# An antibody interface on the repressor AseR

The binder covers a surface of the HTH-type transcriptional repressor AseR where two helices and nearby loops meet a pair of strands, mixing nonpolar side chains with charged ones. The binder is an antibody Fv. Every structure and change in binding described here comes from computation, not laboratory measurement.

Target: MQPVTFFKALSDPTRLKLIIEISAHDCICVCDLIEKLEQPQPTISRHLSHLRKAGLVTSERKGTWMWYAIAPDLPQWCAETISHIELKDV

Starting design: VH: QVQLQESGPGLVKPSETLSLTCTVSGFSSIVPNIHWVRQAPGKGLEWLGVIYPVGRINYNTPFTSRLTISVDTSKNQFSLKLSSVTAADTAVYYCARAVFPPMDHWGQGTLVTVSS VL: EIVLTQSPDFQSVTPKEKVTITCRASQSVGFFLHWYQQKPDQSPKLLIKHADELISGIPSRFSGSGSGTDFTLTINSLEAEDAATYYCQQSLKRPRTFGQGTKLEIK

This is the structural model for those sequences.
Amino acid sequence: MQPVTFFKALSDPTRLKLIIEISAHDCICVCDLIEKLEQPQPTISRHLSHLRKAGLVTSERKGTWMWYAIAPDLPQWCAETISHIELKDV
Amino acid sequence: QVQLQESGPGLVKPSETLSLTCTVSGFSSIVPNIHWVRQAPGKGLEWLGVIYPVGRINYNTPFTSRLTISVDTSKNQFSLKLSSVTAADTAVYYCARAVFPPMDHWGQGTLVTVSS
Amino acid sequence: EIVLTQSPDFQSVTPKEKVTITCRASQSVGFFLHWYQQKPDQSPKLLIKHADELISGIPSRFSGSGSGTDFTLTINSLEAEDAATYYCQQSLKRPRTFGQGTKLEIK
Repeated sequence: MQPVTFFKALSDPTRLKLIIEISAHDCICVCDLIEKLEQPQPTISRHLSHLRKAGLVTSERKGTWMWYAIAPDLPQWCAETISHIELKDV
Repeated sequence: QVQLQESGPGLVKPSETLSLTCTVSGFSSIVPNIHWVRQAPGKGLEWLGVIYPVGRINYNTPFTSRLTISVDTSKNQFSLKLSSVTAADTAVYYCARAVFPPMDHWGQGTLVTVSS
Repeated sequence: EIVLTQSPDFQSVTPKEKVTITCRASQSVGFFLHWYQQKPDQSPKLLIKHADELISGIPSRFSGSGSGTDFTLTINSLEAEDAATYYCQQSLKRPRTFGQGTKLEIK
């Protein structure tokens, strides 16, 4: 992953909150993310699509819901960078 | 080819600390989610905890006061320490990796016996 | 904590027969229920993920079904090498939990 791609993907408060929440689960339903972030579904879905296209997260549809997890091929330096970001600071 | 290998002492005395290492190889970029699972002789599987790629850790509730999971990312080595062990902690200990989300690769397991 | 209860605990079966193992969750786990096979002195082996998705390399005689709280593992036409203990496992809620196991033996 190019550093500029990674930092551009996280240059948004909502996407920072999303990556922090997703990184604390094996996987998490989009419904839980909407509830936790208290934002409209279209907004959450747009930001999740941005993160997925940038290679930070992966998704699977199971039933009627999309489920998200940290991309398994995310570079270690990206994962370490995320680990230093706390939700209280976003 | 992801491969996991547990190592550690086979015998630990009561009240001491059990210490294990899991060495993971065959991944190209990120260390996967590493789970620790144990199995007492003749018993079922018991989930102990997980360390996620970003270094976040979750423990099974009964173990929160005794269990420490850590990673040395420079060596791709994961450690498990269980303090104040008793005979009830005698088990085969496994490390396993998960890829969204099931544990699809397991180590061979290492038997730890707690005995005087 | 989500308790997974398997049935039966033990079954002695004849080769070529159909075997059904059930797993009931104390609360919904959606589709995040997985099945493992463990042969004596071996590590668990993942058979089925997400209730019904057969893992590559696993024989097609194995299948899974269910969602929510009720799940089934089916072995159609049992083979001798299928003698093992089978576990269900949920990955939706923390802590991750396993069923107590179902031991299959060949008559």

Binder residues carry H: for the heavy chain or L: for the light chain, and unprefixed residues belong to the target. Numbering runs sequentially along each chain. Each candidate is built from and compared with the incumbent, the best design so far.

## The heavy-chain loops and the light-chain edge

Candidate 1 combines H:I30->L, H:Y52->F and H:R56->Y. The isoleucine rests against P72 and L74, the tyrosine covers A24, H25 and D26 and hydrogen-bonds to D26, and the arginine touches A24. It would seem that these edits leave predicted affinity lower, so the incumbent stays. No reliable pose emerges to explain why.

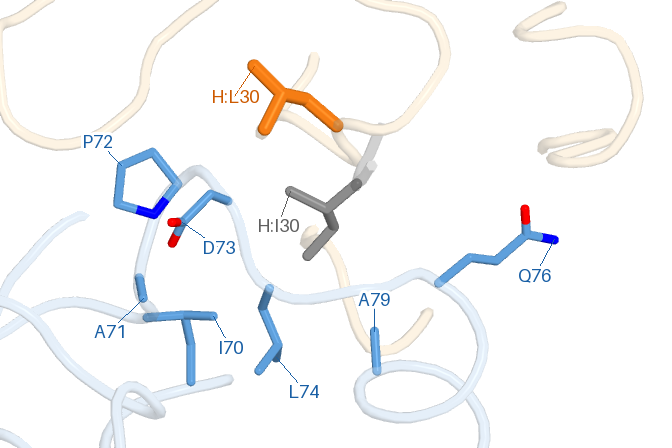
H:I30->L near P72 and L74, with the old side chain gray, the new one orange and target residues blue. Dashes in these pictures mark polar contacts in a single prediction; the text counts only contacts that most of the models share.

Candidate 2 makes H:P53->V in CDR-H2, where proline grazes A79. When you put this edit into the binder, predicted affinity rises, giving a new incumbent. Valine also only grazes A79, so contacts do not explain the gain. Removing proline's ring may let the backbone settle more comfortably.

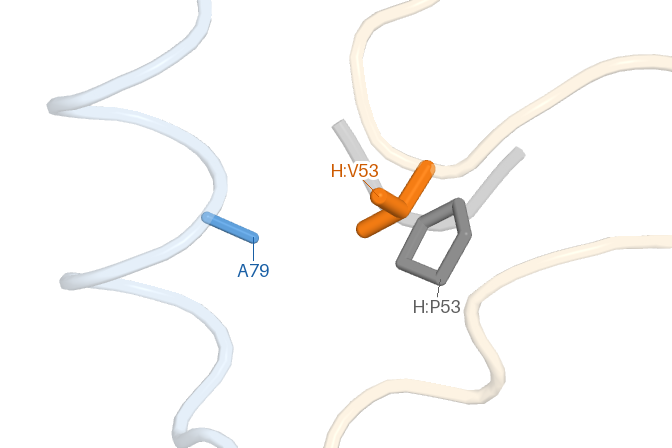
H:P53->V beside A79.

Candidate 3 makes L:F31->D, L:H50->T and L:E53->Y. Both old rings lie against K62, while the glutamate forms a salt bridge with K62 but sits near the like-charged E60. Evaluated for their effect on modelled binding, the edits are neutral and are dropped. Only the threonine keeps steady contact with K62, and H:T73 gains a hydrogen bond to Q76. Losses and gains may cancel.

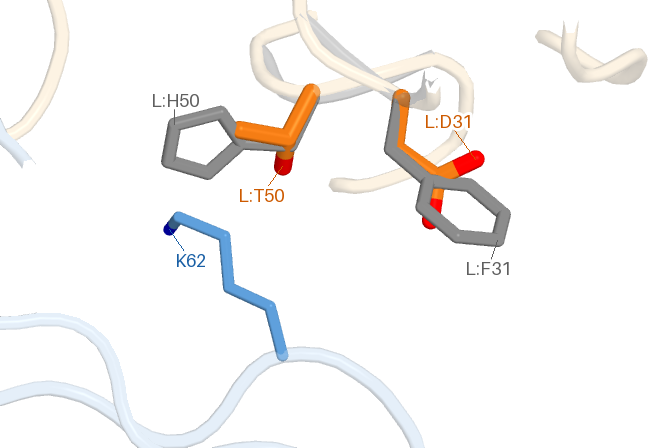
L:H50->T and L:F31->D near K62, with the old binder laid onto the new pose.

Candidate 4 makes H:V31->L in CDR-H1, where valine has no lasting target contact. The edit would seem to leave predicted affinity where it was, and the incumbent stands. Leucine makes no lasting contact either, which probably explains the result.

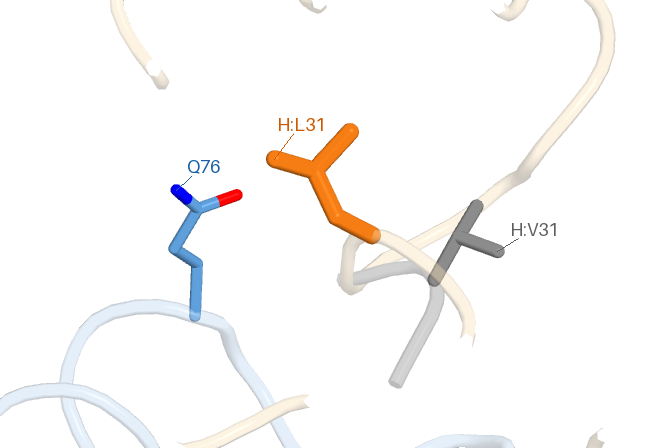
H:V31->L, shown with Q76.

## The loop bearing D26 and C27

Candidate 5 makes L:R96->S in CDR-L3, where arginine forms a salt bridge with D26. With serine in place, computed affinity rises, and the edit is kept. Serine does not engage the target, but H:P101 now meets C27 and L:H50 hydrogen-bonds to K62. A small residue here may let its neighbours seat better, outweighing the lost salt bridge.

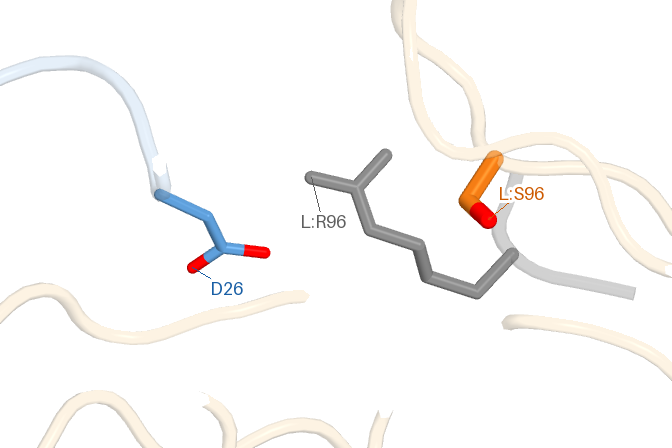
L:R96->S, shown with D26.

Candidate 6 combines H:V31->L, H:F100->M, H:P101->A and L:F32->M. The valine lacks steady contact, H:F100 lies across C27, E60, W67 and A69, the proline meets D26 and C27, and L:F32 touches C27 and W67. The call on predicted binding is favorable, and all four edits carry forward. Leucine brushes Q76 and alanine brushes D26 and C27, while H:M100 loses A69, L:M32 loses C27 and L:H50 loses its hydrogen bond. These thinner contacts do not explain the gain. Flexible methionines may fit with less strain, but no single edit can be credited.

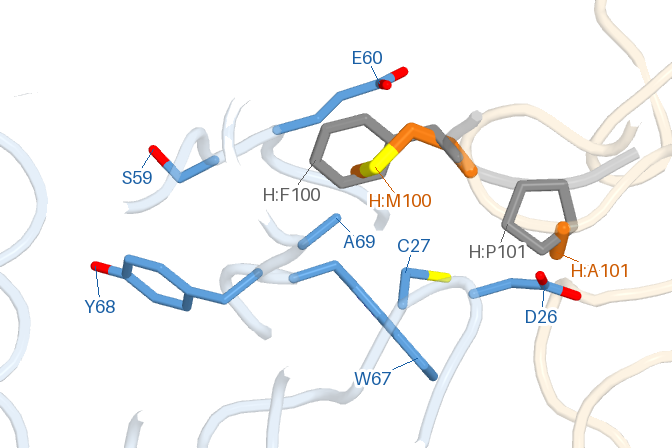
H:F100->M and H:P101->A among D26, C27, E60 and W67.

## The helices and the loop bearing P72

Candidate 7 makes H:S28->W, H:I30->N, H:Y52->K and H:R56->D. The serine grazes P72, the isoleucine touches P72 and L74 through Q76, and the tyrosine covers A24 through D26. The arginine lies against S23 and A24, hydrogen-bonding to S23 and the backbone of I82 and I85. It would seem that this set leaves predicted affinity far lower, and it is discarded. Asparagine makes a backbone hydrogen bond with P72, and lysine bonds to the backbone of A24 and H25 and pairs with D26. Tryptophan and aspartate find no steady partner. The new polar contacts probably cannot repay the lost packing and arginine bonds.

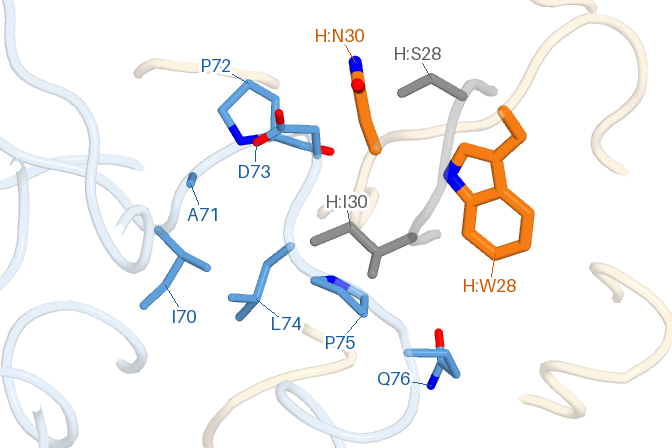
H:I30->N and H:S28->W near P72, L74 and Q76.

Candidate 8 makes H:S28->P, H:N33->P and H:V54->S. The serine grazes P72, the asparagine hydrogen-bonds to D26, and the valine touches S23, A79 and I82. When you introduce these edits, modelled affinity rises, and this becomes the incumbent. H:P28 has no steady contact, H:P33 rests on D26, and H:S54 hydrogen-bonds to the backbone of S23. H:S29 and H:I30 give up contacts as H:L31 settles against L74, Q76 and A79. The prolines may reshape CDR-H1 while serine secures CDR-H2, though their contributions cannot be separated.

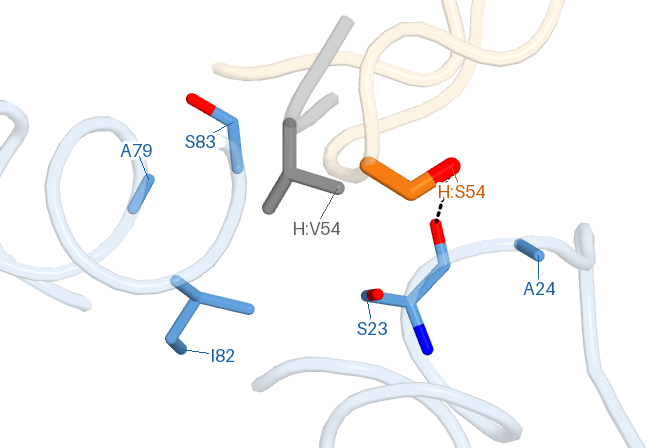
H:V54->S among S23, A24, A79 and I82.

Candidate 9 makes H:V99->I in CDR-H3, where valine rests on P72. Evaluated for predicted binding, the edit is neutral, so valine stays. Isoleucine touches the same proline, and H:T73 loses its packing against E80. The extra carbon apparently finds nothing new to cover.

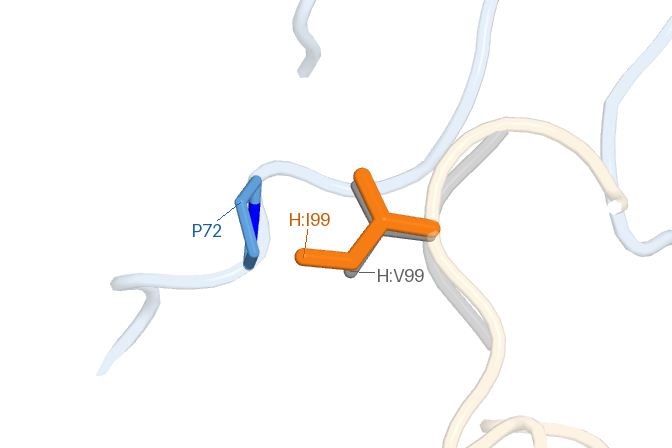
H:V99->I beside P72.

Candidate 10 combines H:Y52->H, H:V53->R, L:M32->V and L:E53->K. The tyrosine covers A24 through D26, and the valine now nestles against S23, I70 and A79, sharing a backbone hydrogen bond with S23. The methionine touches C27 and W67, and the glutamate pairs with K62. These edits would seem to leave computed affinity much lower, and the incumbent stays. The pose is too uncertain to read, but arginine may crowd a largely nonpolar site, and lysine may repel K62.

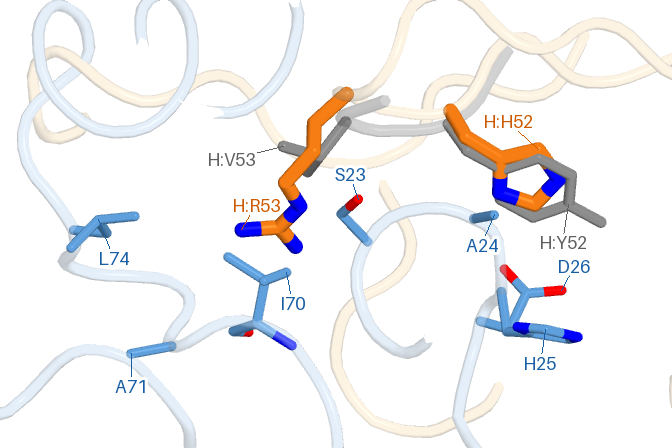
H:V53->R and H:Y52->H near S23, D26 and I70, with the variant laid onto the earlier pose.

## D26 and the surrounding binder loops

Candidate 11 makes L:G30->L, L:F31->E and L:S96->Y. Of the old residues, only phenylalanine has steady contacts, with K62 and W67. With these edits in the binder, predicted affinity falls, and none is kept. Leucine reaches W67, glutamate retains only K62, and tyrosine hydrogen-bonds to D26, while H:L31 loses Q76 and L:M32 loses C27. As candidate 5 suggests, bulk at L:96 may disturb neighbouring contacts, although it is not isolated here.

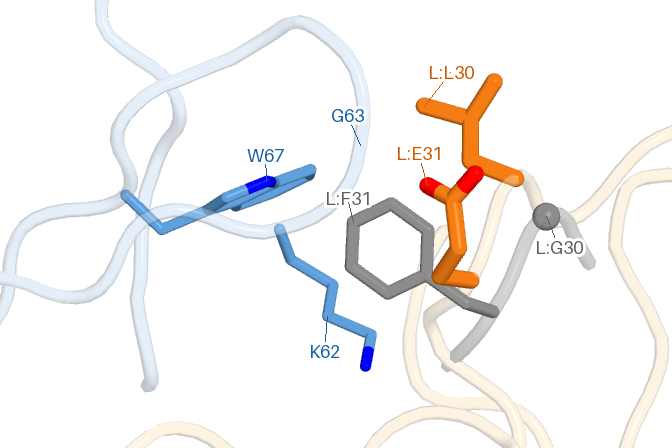
L:F31->E and L:G30->L near K62, G63 and W67.

Candidate 12 makes H:H35->R, replacing a histidine that hydrogen-bonds to D26. The call on modelled binding is strongly unfavorable, so histidine stays. Arginine forms a salt bridge with D26 and H:S29 regains contacts at P72 and D73, but H:L31 loses L74 and A79, and H:P33 loses D26. The longer side chain probably pushes CDR-H1 out of its seat.

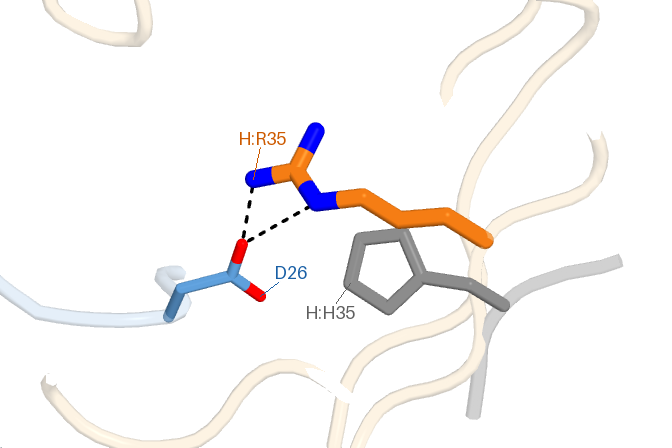
H:H35->R beside D26.

Candidate 13 combines H:P33->L, H:V53->L, H:R56->K and H:R97->Y. The proline rests on D26, the valine meets S23, I70 and A79, and the arginines skim A24 and P72, respectively. It would seem that the combination leaves predicted affinity far lower, and it is dropped. The binder shifts, only the lysine among the new residues holds a contact, at S83, and H:H35 loses its bond to D26. The leucines may be too large for their sites.

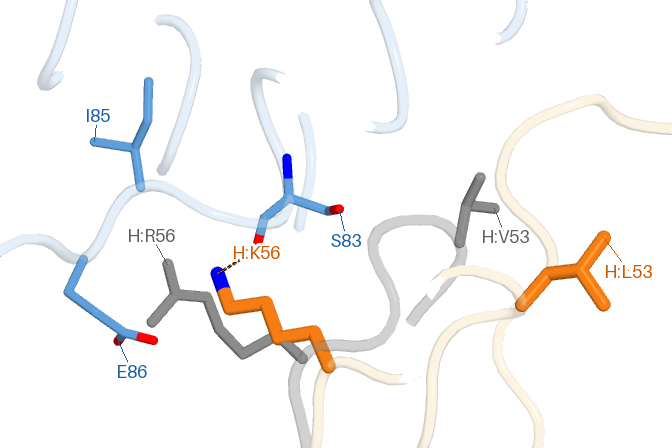
H:V53->L and H:R56->K with S83, I85 and E86, the old binder laid onto the new pose.

Candidate 14 makes H:H35->L, H:M100->H, H:A101->R and L:F31->A. The histidine bonds to D26, the methionine spans C27 and both strands, the alanine brushes D26 and C27, and the phenylalanine touches K62 and W67. When you make these edits, computed affinity falls sharply, and the incumbent stands. No dependable pose results, but losing a hydrogen bond and nonpolar packing together is a plausible cause.

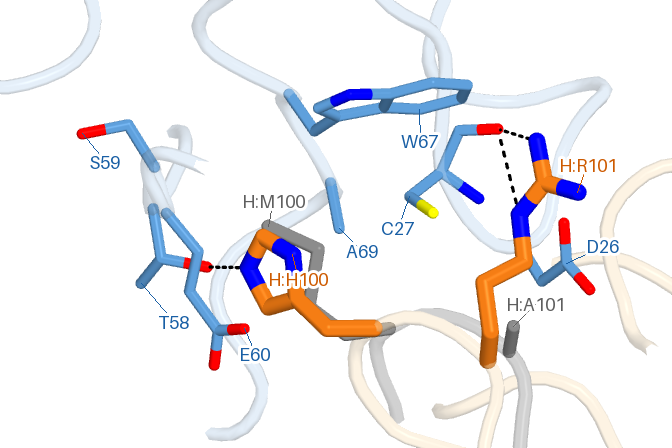
H:M100->H and H:A101->R with D26, C27, E60 and W67.

Candidate 15 makes H:L31->I, H:Y52->G, H:S54->G and H:A101->G. The leucine meets L74, Q76 and A79, the tyrosine and serine together cover S23 through D26, and the alanine skims D26 and C27. Evaluated for predicted binding, the set is strongly unfavorable and is discarded. All four replacements merely graze the target, and H:V53 loses its packing against S23 and A79, though H:S29 and H:I30 gain contacts. The glycines probably both strip away contact surface and loosen the loops.

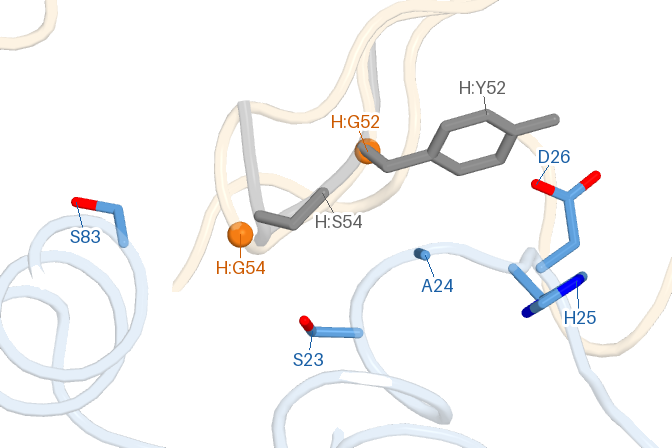
H:S54->G and H:Y52->G near S23, A24, H25 and D26.

## The whole interface

Candidate 8 is the best design overall, with a confidently modelled interface and far better predicted binding than the start. It carries its own edits plus those of candidates 2, 5 and 6.

Final design: VH: QVQLQESGPGLVKPSETLSLTCTVSGFPSILPPIHWVRQAPGKGLEWLGVIYVSGRINYNTPFTSRLTISVDTSKNQFSLKLSSVTAADTAVYYCARAVMAPMDHWGQGTLVTVSS VL: EIVLTQSPDFQSVTPKEKVTITCRASQSVGFMLHWYQQKPDQSPKLLIKHADELISGIPSRFSGSGSGTDFTLTINSLEAEDAATYYCQQSLKRPSTFGQGTKLEIK

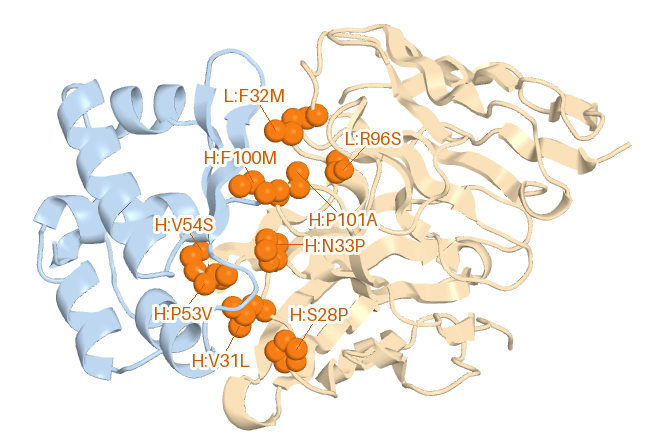
The final complex, with the target pale blue, the binder pale orange and side chains that differ from the start as orange spheres.

Against the helices and adjoining loops, the predictions favor leucine at H:31, compact valine at H:53 and serine at H:54 to bond with the backbone of S23. Around D26, they favor tyrosine at H:52, proline at H:33 and a hydrogen-bonding histidine at H:35, with a small residue at L:96. Over C27 and the strands, they favor nonpolar side chains at H:100, L:31 and L:32. Many of these preferences rest on grouped edits, and although L:D52 and L:E53 pair with K62, the latter appears replaceable.

The predictions argue against long side chains reaching for D26, even when they offer a salt bridge. More tentatively, they argue against enlarging H:V53 or trimming CDR-H2 to glycine. A new contact on this surface seems useful only if the surrounding loops stay well seated.